# Designing a minibinder against a bacterial acyl-CoA thioesterase

The target is an acyl-CoA thioesterase from a Gammaproteobacteria bacterium.

Target sequence: MKSIVETNVRVRFDECDYYMHVNNSVYQNYMDVGLGDFLRQFCPDLRELKFMIHKVHSSVDYMEAAEFEDDLVIKTFISGMGNTSVTFTHQIFKGEKLIVHGKIIFVTLDLKTGEKSSVPEEMRQLYKP

Starting minibinder: SEVTINGARIRTRLVDGRPVTTVENWIGPEGEIVPIETFRVFAREVGARDADSDDPDLMSDWYDYVKALNEAAAAQ

Structure prediction before any mutation:
Amino acid sequence: MKSIVETNVRVRFDECDYYMHVNNSVYQNYMDVGLGDFLRQFCPDLRELKFMIHKVHSSVDYMEAAEFEDDLVIKTFISGMGNTSVTFTHQIFKGEKLIVHGKIIFVTLDLKTGEKSSVPEEMRQLYKP
Amino acid sequence: SEVTINGARIRTRLVDGRPVTTVENWIGPEGEIVPIETFRVFAREVGARDADSDDPDLMSDWYDYVKALNEAAAAQ
């Protein structure tokens, strides 16, 4: 399993405003795609994951707007770990340039009860402090 | 510079001469997106001394607190 997962996206027409810049809300979707790719390491079919995670906090730095048909790389990794919480960092690159940085805190939930549960051991093993 | 719109905190600062804009939110148990300054007002009103903290374990505790409040309200 990889501690840093890379996701490639190409900016689509419907993701941009009139000036061909990516709408800010779209970057959250890119981060979610990166998270999905990260989680596929535990279960290739995400519908069969044995746990749930729920966002409780987000902090996103916007440094530069992406444009239509830019090729972006999202680097996704675990940057924080609590008993029932996990923090993911998403770095979005245009070439070598970091353009968006997201820090997203999740709680881990038991799939059957919906209550907070301990972070799965397989996730803990990917946290590199 | 810093601007608040409908409780949303939008911070713009210079990093190596380029503007960087930060947007920060709390997300509740029902998926409700709450701008962080709106959440901090709520936290201070319920008496929290750590209302300004972004500690992950504290964020996890706020999830429980608000979930309990929602359940209590639904029981009425």

All structures and outcomes described here come from computation, and none has been measured in the laboratory.

## Variant 1: G31S

Problem: The starting design is the first baseline. What happens when G31S gives a glycine in one of its loops a small polar side chain?

Solution: The variant is a far poorer predicted binder, and the change is dropped. Binder G31 only grazes target H54, yet with serine there the complex can no longer be modelled reliably. So faint a contact explains little, but the loop may need a backbone conformation that glycine adopts more easily than serine.

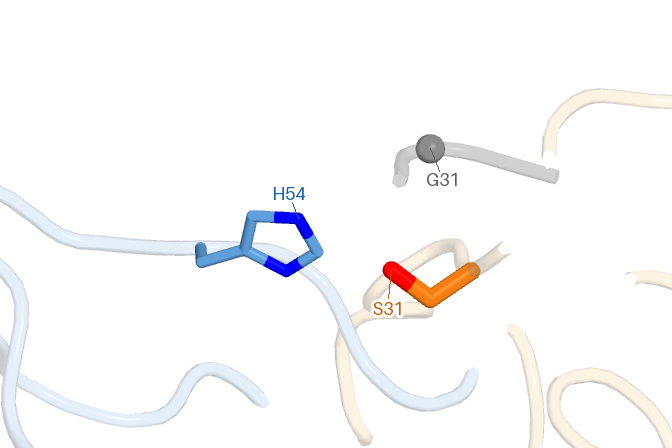
G31S laid onto the baseline pose, with the old residue in gray, the new one in orange and target H54 in blue. Here and below, any dashes link polar atoms that lie close in one sampled model; the discussion ignores those that don't recur across predictions.

## Variant 2: V20I

Problem: V20I slightly enlarges a hydrophobic side chain on the binder's third strand. How does it compare with the baseline?

Solution: Predicted binding is about the same, so V20 stays. Isoleucine rests against target D61 and M63 just as valine does. Binder R18 no longer lies near the similarly charged target K97, but this brings no evident benefit.

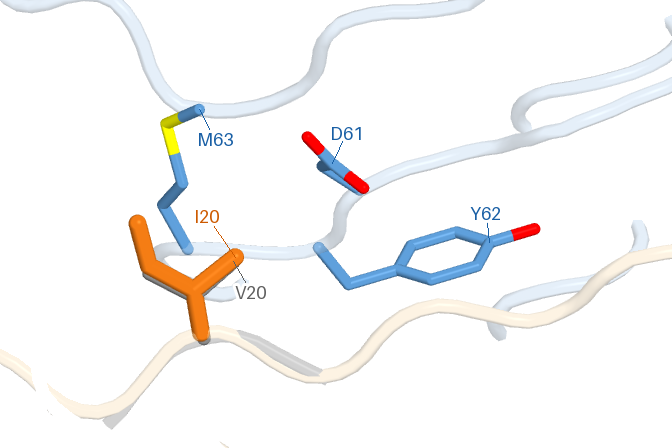
V20I beside target D61, Y62 and M63.

## Variant 3: I27S

Problem: Further along the same strand, I27S replaces a branched hydrocarbon with a small polar group. What is the effect?

Solution: A far poorer predicted binder results, and I27 is retained. In the baseline it lies against target K55, V56 and H57, while its backbone hydrogen-bonds to that of V56. The variant has no dependable placement on the target. Serine could make the same backbone bond, so lost side-chain packing or a less stable strand is the likelier cause.

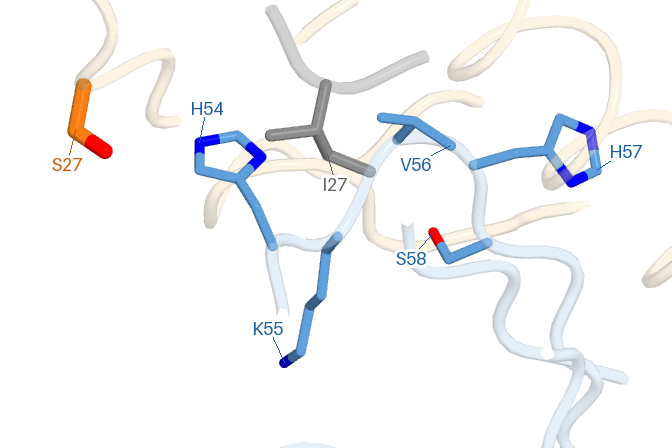
I27S laid onto the baseline pose, with target residues H54 through S58.

## Variant 4: S60Y

Problem: How does the design respond to S60Y, which puts an aromatic ring on the binder's second helix?

Solution: It becomes a poorer predicted binder, and the baseline stands. Binder S60 hydrogen-bonds to target T84 and K116, whereas tyrosine only leans on K116. Binder Y63 also loses touch with target H54 and L109, and binder E24 with target S59, although binder W26 now meets target H57. The ring seems too bulky for a site suited to a small hydrogen-bonding group.

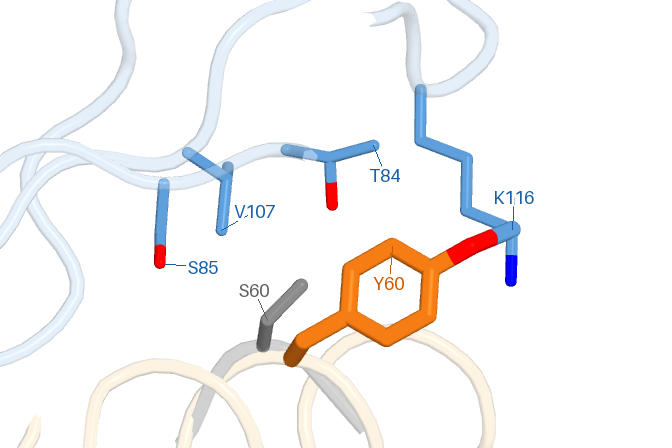
S60Y among target T84, S85, V107 and K116.

## Variant 5: I27E+I36L+P56I

Problem: I27E+I36L+P56I alters the binder's third strand, first helix and second helix, respectively. What do the changes do together?

Solution: They make a far poorer predicted binder, and none is kept. No convincing complex emerges. In the baseline, binder I36 merely brushes target H57, and binder P56 does the same to target S85, T87 and I105. A charge at the well-packed position 27 is a natural suspect, given I27S, but its effect is not isolated here.

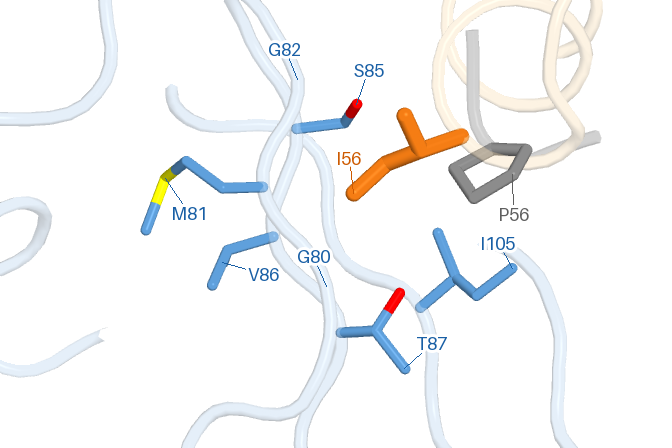
P56I with nearby target residues, including M81, S85, T87 and I105.

## Variant 6: R18E+G28F+Y63E

Problem: R18E+G28F+Y63E reverses a charge on the binder's third strand, enlarges a loop glycine and makes a helix tyrosine acidic. How does it fare?

Solution: This is a far poorer predicted binder and is set aside. Its position on the target is uncertain. R18E should relieve repulsion from target K97, but G28F may distort the loop whose backbone bonds to target H54. Y63E removes a ring that lies across target H54, V56, V107, L109 and K116, offering a charge to a largely hydrophobic patch. The blame cannot be assigned to any one change.

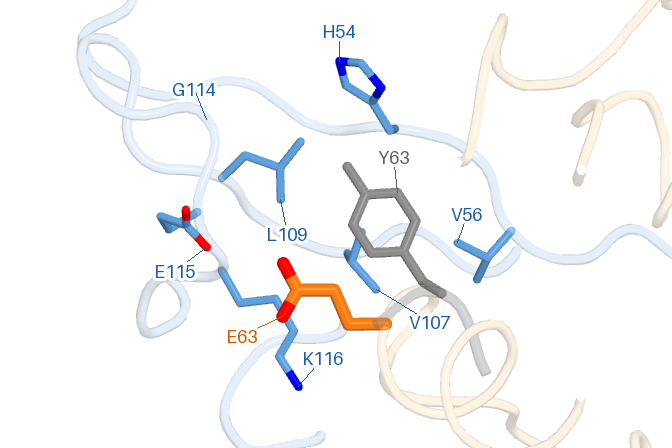
Y63E with surrounding target residues, including H54, V56, V107, L109 and K116.

## Variant 7: T21F

Problem: What follows when T21F places a large ring on the binder's third strand?

Solution: The variant is a comparable predicted binder, and T21 remains. Both residues hydrogen-bond to target Y62 from backbone to backbone. That interaction does not involve the side chain, which probably explains the tolerance.

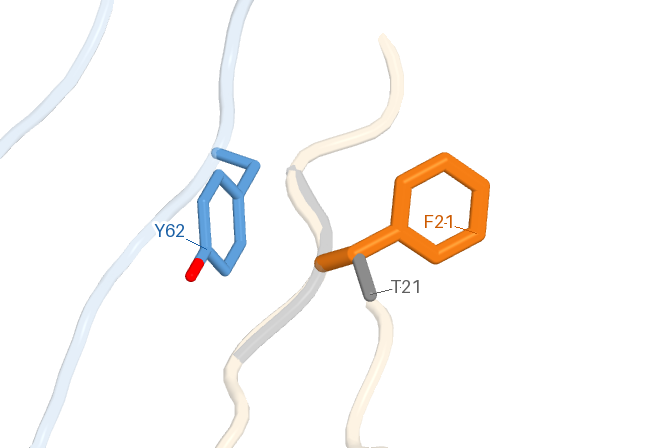
T21F next to target Y62.

## Variant 8: D54R

Problem: D54R turns a negative charge in a binder loop positive. Does the prediction move?

Solution: Predicted binding is essentially unchanged, and the baseline keeps D54. The aspartate forms a salt bridge with target K103, while arginine only skims target H57 and I105. The bridge therefore appears dispensable, as charge pairs open to water often are.

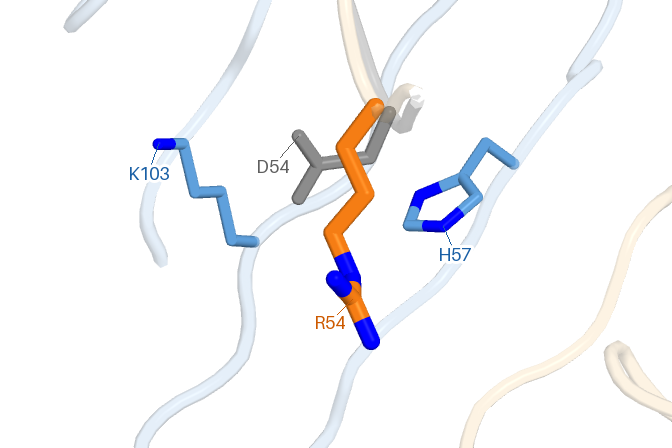
D54R with target H57 and K103.

## Variant 9: V23E+D57T+D64N

Problem: V23E+D57T+D64N adds an acid to the binder's third strand and removes two from its second helix. What is the result?

Solution: The combination is a far poorer predicted binder and is discarded. Binder E23 keeps valine's backbone bond to target V60 and its contact with target Y62. Binder T57 gains packing against target V107, but binder N64 gives up the salt bridge to target K116.

The whole binder also shifts, losing the links from its P29, D54 and M59 to target H54, K103 and H57, respectively. A charge against the tyrosine ring or a loosened helix could each contribute.

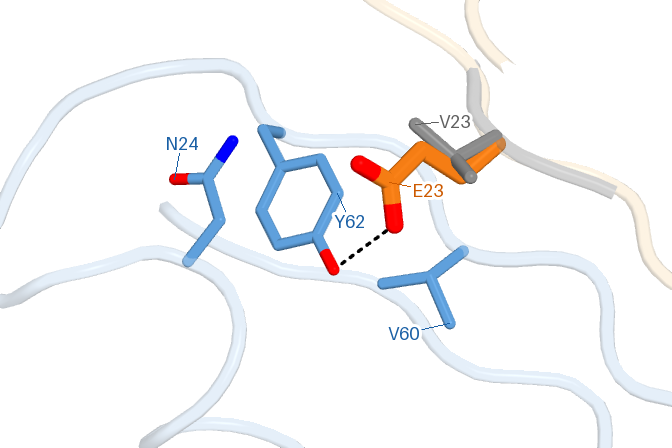
V23E near target N24, V60 and Y62.

## Variant 10: D61Y

Problem: D61Y exchanges an acid on the binder's second helix for an aromatic residue. How does that compare?

Solution: Tyrosine gives a poorer predicted binder, so the aspartate stays. Either residue makes only glancing contact with target K116, and the contacts do not explain the decline.

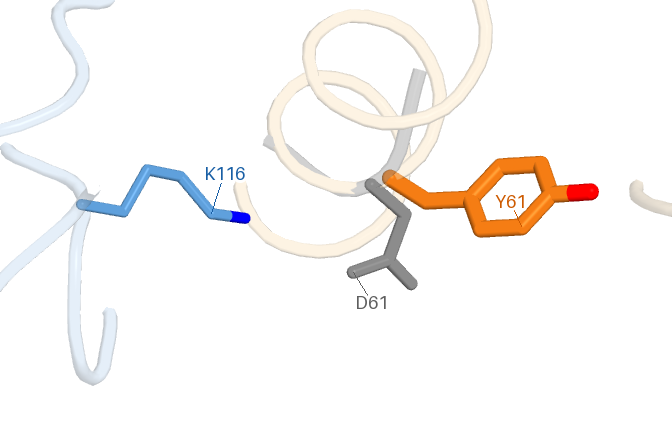
Binder change D61Y beside target K116.

## Variant 11: P29T

Problem: What does P29T do in the loop following the binder's third strand?

Solution: It yields a far poorer predicted binder and is not adopted. The backbone of binder P29 hydrogen-bonds to target H54, and with threonine no trustworthy bound arrangement is found. Proline restricts backbone rotation, so it may hold this loop in a shape that fits the target.

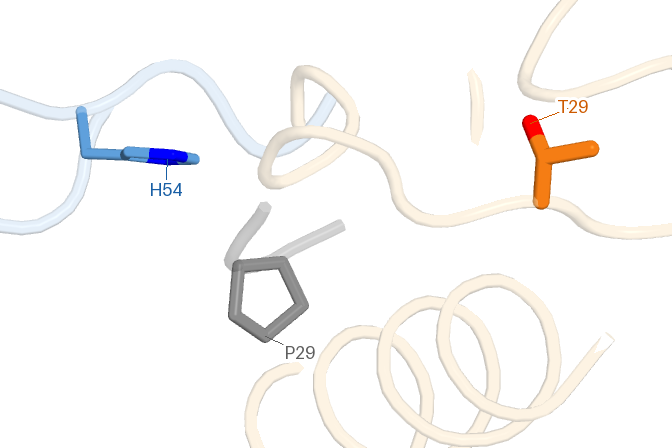
P29T laid onto the baseline pose near target H54.

## Variant 12: V20K

Problem: V20K brings a long, positively charged side chain to the binder's third strand. What happens?

Solution: The variant is a poorer predicted binder, leaving the starting design as the baseline. Lysine keeps valine's contacts with target D61 and M63 and adds a salt bridge to that aspartate, while binder R13 loses its own bridge to it. Binder R18 also parts from target K97. One charge pair thus replaces another, perhaps at the cost of a hydrophobic residue that suits the site better.

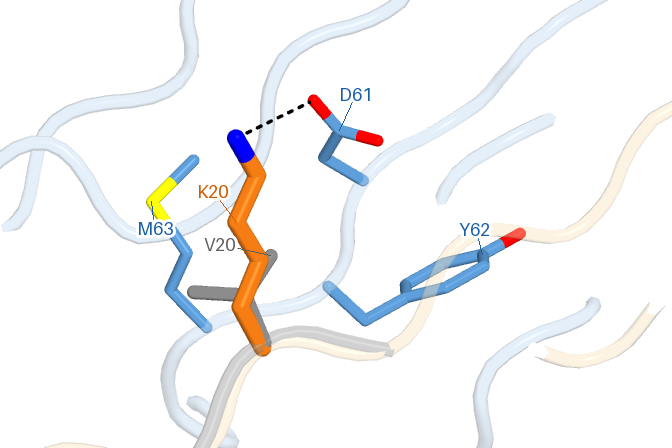
V20K alongside target D61, Y62 and M63.

## Variant 13: D64W

Problem: D64W replaces an acid on the binder's second helix with tryptophan. How does the design respond?

Solution: It is a better predicted binder and becomes the baseline. The salt bridge to target K116 disappears, but the ring still lies against that lysine and also reaches target V107 and L109. Binder W26, P56 and W62 gain contacts with target H57, M81 and V56, respectively. The added packing apparently outweighs both the bridge and the hydrogen bonds lost from binder G28 to target H54 and from binder S60 to target K116.

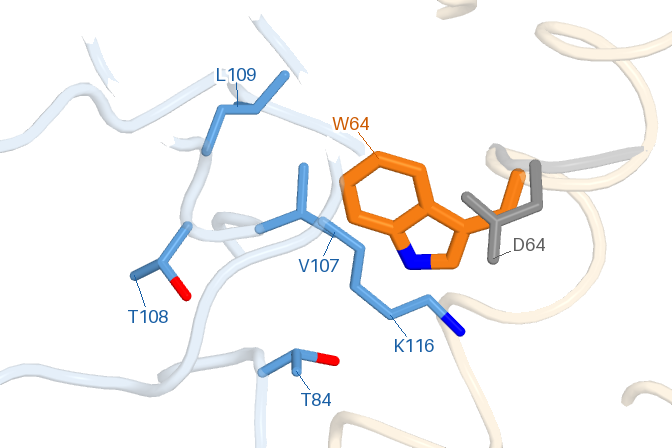
D64W with target T84, V107, T108, L109 and K116.

## Variant 14: N25Q+M59L+W64D

Problem: N25Q+M59L+W64D lengthens an amide on the binder's third strand, puts leucine on its second helix and restores aspartate at position 64. How does it compare with the D64W baseline?

Solution: The result is a better predicted binder, and all three changes pass into the new baseline. Binder Q25 keeps the backbone pairing with target S58. Binder L59 touches target H57 and I105, as methionine did, and adds target V56, which binder W62 releases. Binder D64 trades tryptophan's packing for the salt bridge to target K116, and the lost hydrogen bonds of binder G28 and S60 return.

Because position 64 is back to its original residue, the gain over the start belongs to N25Q+M59L. A closer fit by leucine is plausible, but neither change is tested alone.

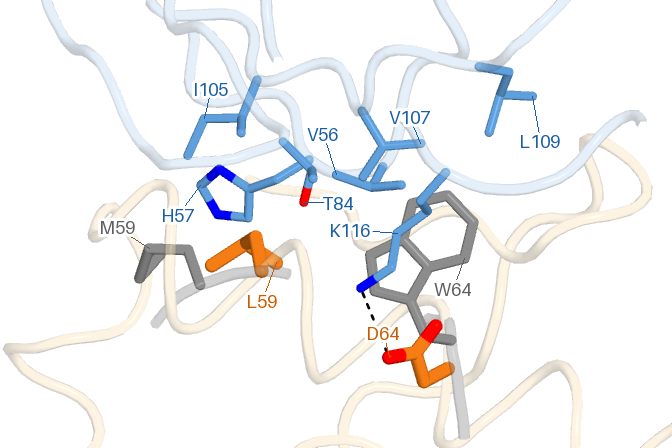
M59L+W64D with target residues including V56, H57, I105 and K116.

## Variant 15: T21V

Problem: T21V swaps a hydroxyl for a methyl group on the binder's third strand. What is the effect?

Solution: It is neither a better nor a poorer predicted binder, and the baseline holds. The backbone bond to target Y62 persists, again suggesting that the side chain matters little here.

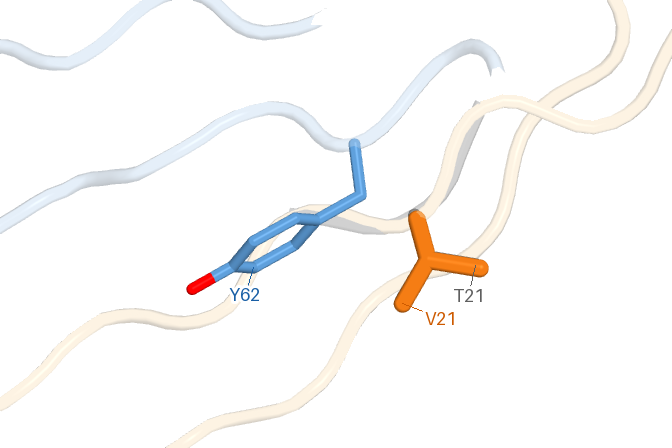
T21V beside target Y62.

## Variant 16: V20M

Problem: How does V20M, with its flexible, uncharged side chain on the binder's third strand, fare?

Solution: Predicted binding stays about level, and valine is kept. Methionine makes the same contacts with target D61 and M63, although binder R13 loses its salt bridge to that aspartate. This loss alone is therefore unlikely to explain V20K, and a preference for hydrophobic residues at position 20 fits all the substitutions tried.

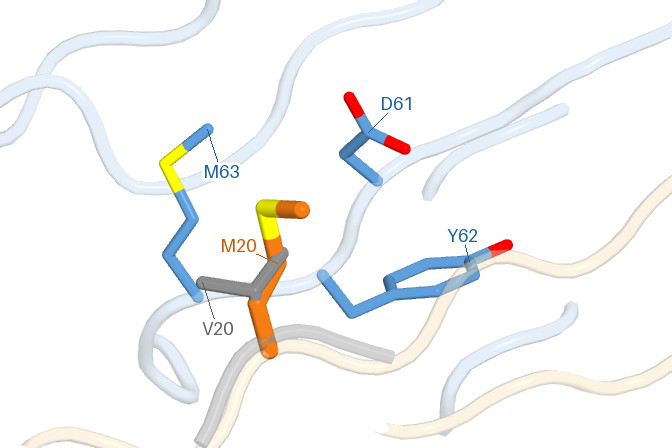
V20M with target D61, Y62 and M63.

## Variant 17: N6G+T21V+T38I

Problem: N6G+T21V+T38I changes a binder loop, the third strand and the first helix. What do they do together?

Solution: They give a similar predicted binder and are not carried forward. Binder positions 6 and 38 have no lasting contact with the target before or after, and V21 preserves the backbone bond to target Y62.

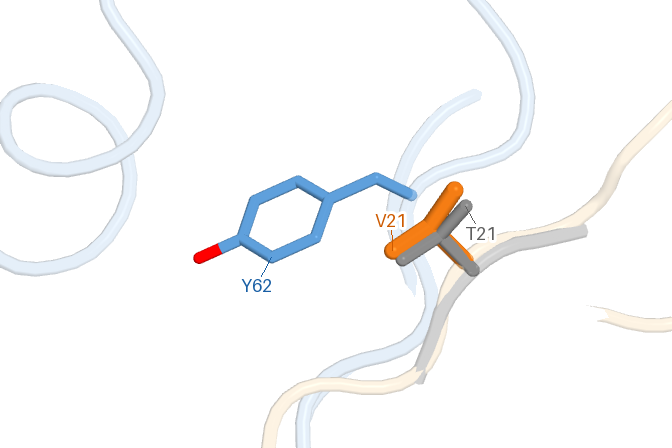
The T21V change of this variant, with target Y62.

## Variant 18: P56G

Problem: P56G replaces a rigid residue with a flexible one in the binder's second helix. What follows?

Solution: The variant is about as good a predicted binder as the baseline, which keeps P56. Proline nestles against target M81, G82 and S85. Glycine loses that packing but retains the backbone hydrogen bond to S85, so the ring's contacts seem to add little.

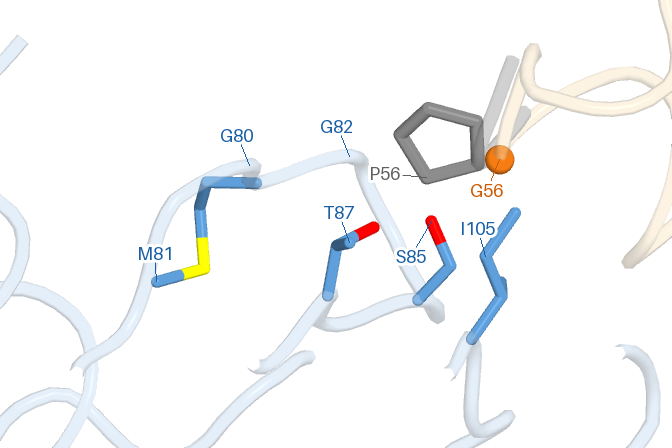
P56G near target residues including M81, G82 and S85.

## The final design

The best design is variant 14, a far better predicted binder than the start, with a confidently modelled interface. Its net changes are N25Q+M59L.

Final sequence: SEVTINGARIRTRLVDGRPVTTVEQWIGPEGEIVPIETFRVFAREVGARDADSDDPDLLSDWYDYVKALNEAAAAQ

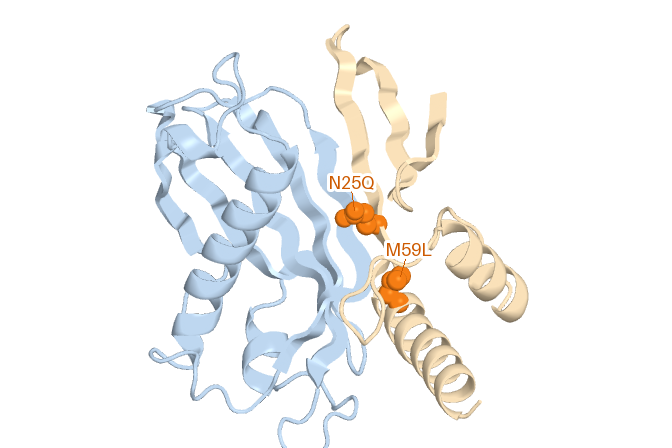
The final complex, with the target in pale blue, the binder in pale orange and side chains that differ from the start as orange spheres.

## What this target wants from a binder

The predictions favor a binder strand whose positions 21, 23, 25 and 27 pair through the backbone with target Y62, V60, S58 and V56. Binder position 21 accepts varied side chains, while position 20 prefers a hydrophobic one and position 27 does best with isoleucine. In the following loop, P29 and G31 are worth preserving, probably for their shape.

On the binder's second helix, the favored design sets L59 and Y63 against the hydrophobic patch of target V56, I105, V107 and L109, with the small, polar S60 bonding to target T84 and K116. Binder position 64 can offer an acid to target K116 or a large ring to the patch. Tryptophan is favored as a single change, but is untested alongside N25Q+M59L.

The predictions argue against serine at binder position 27, lysine at 20 and tyrosine at 60 or 61. Acids at 23, 27 and 63 and bulk at 28 are also suspect, though each appears only with other changes. Overall, packing and loop shape seem to count for more than any single salt bridge.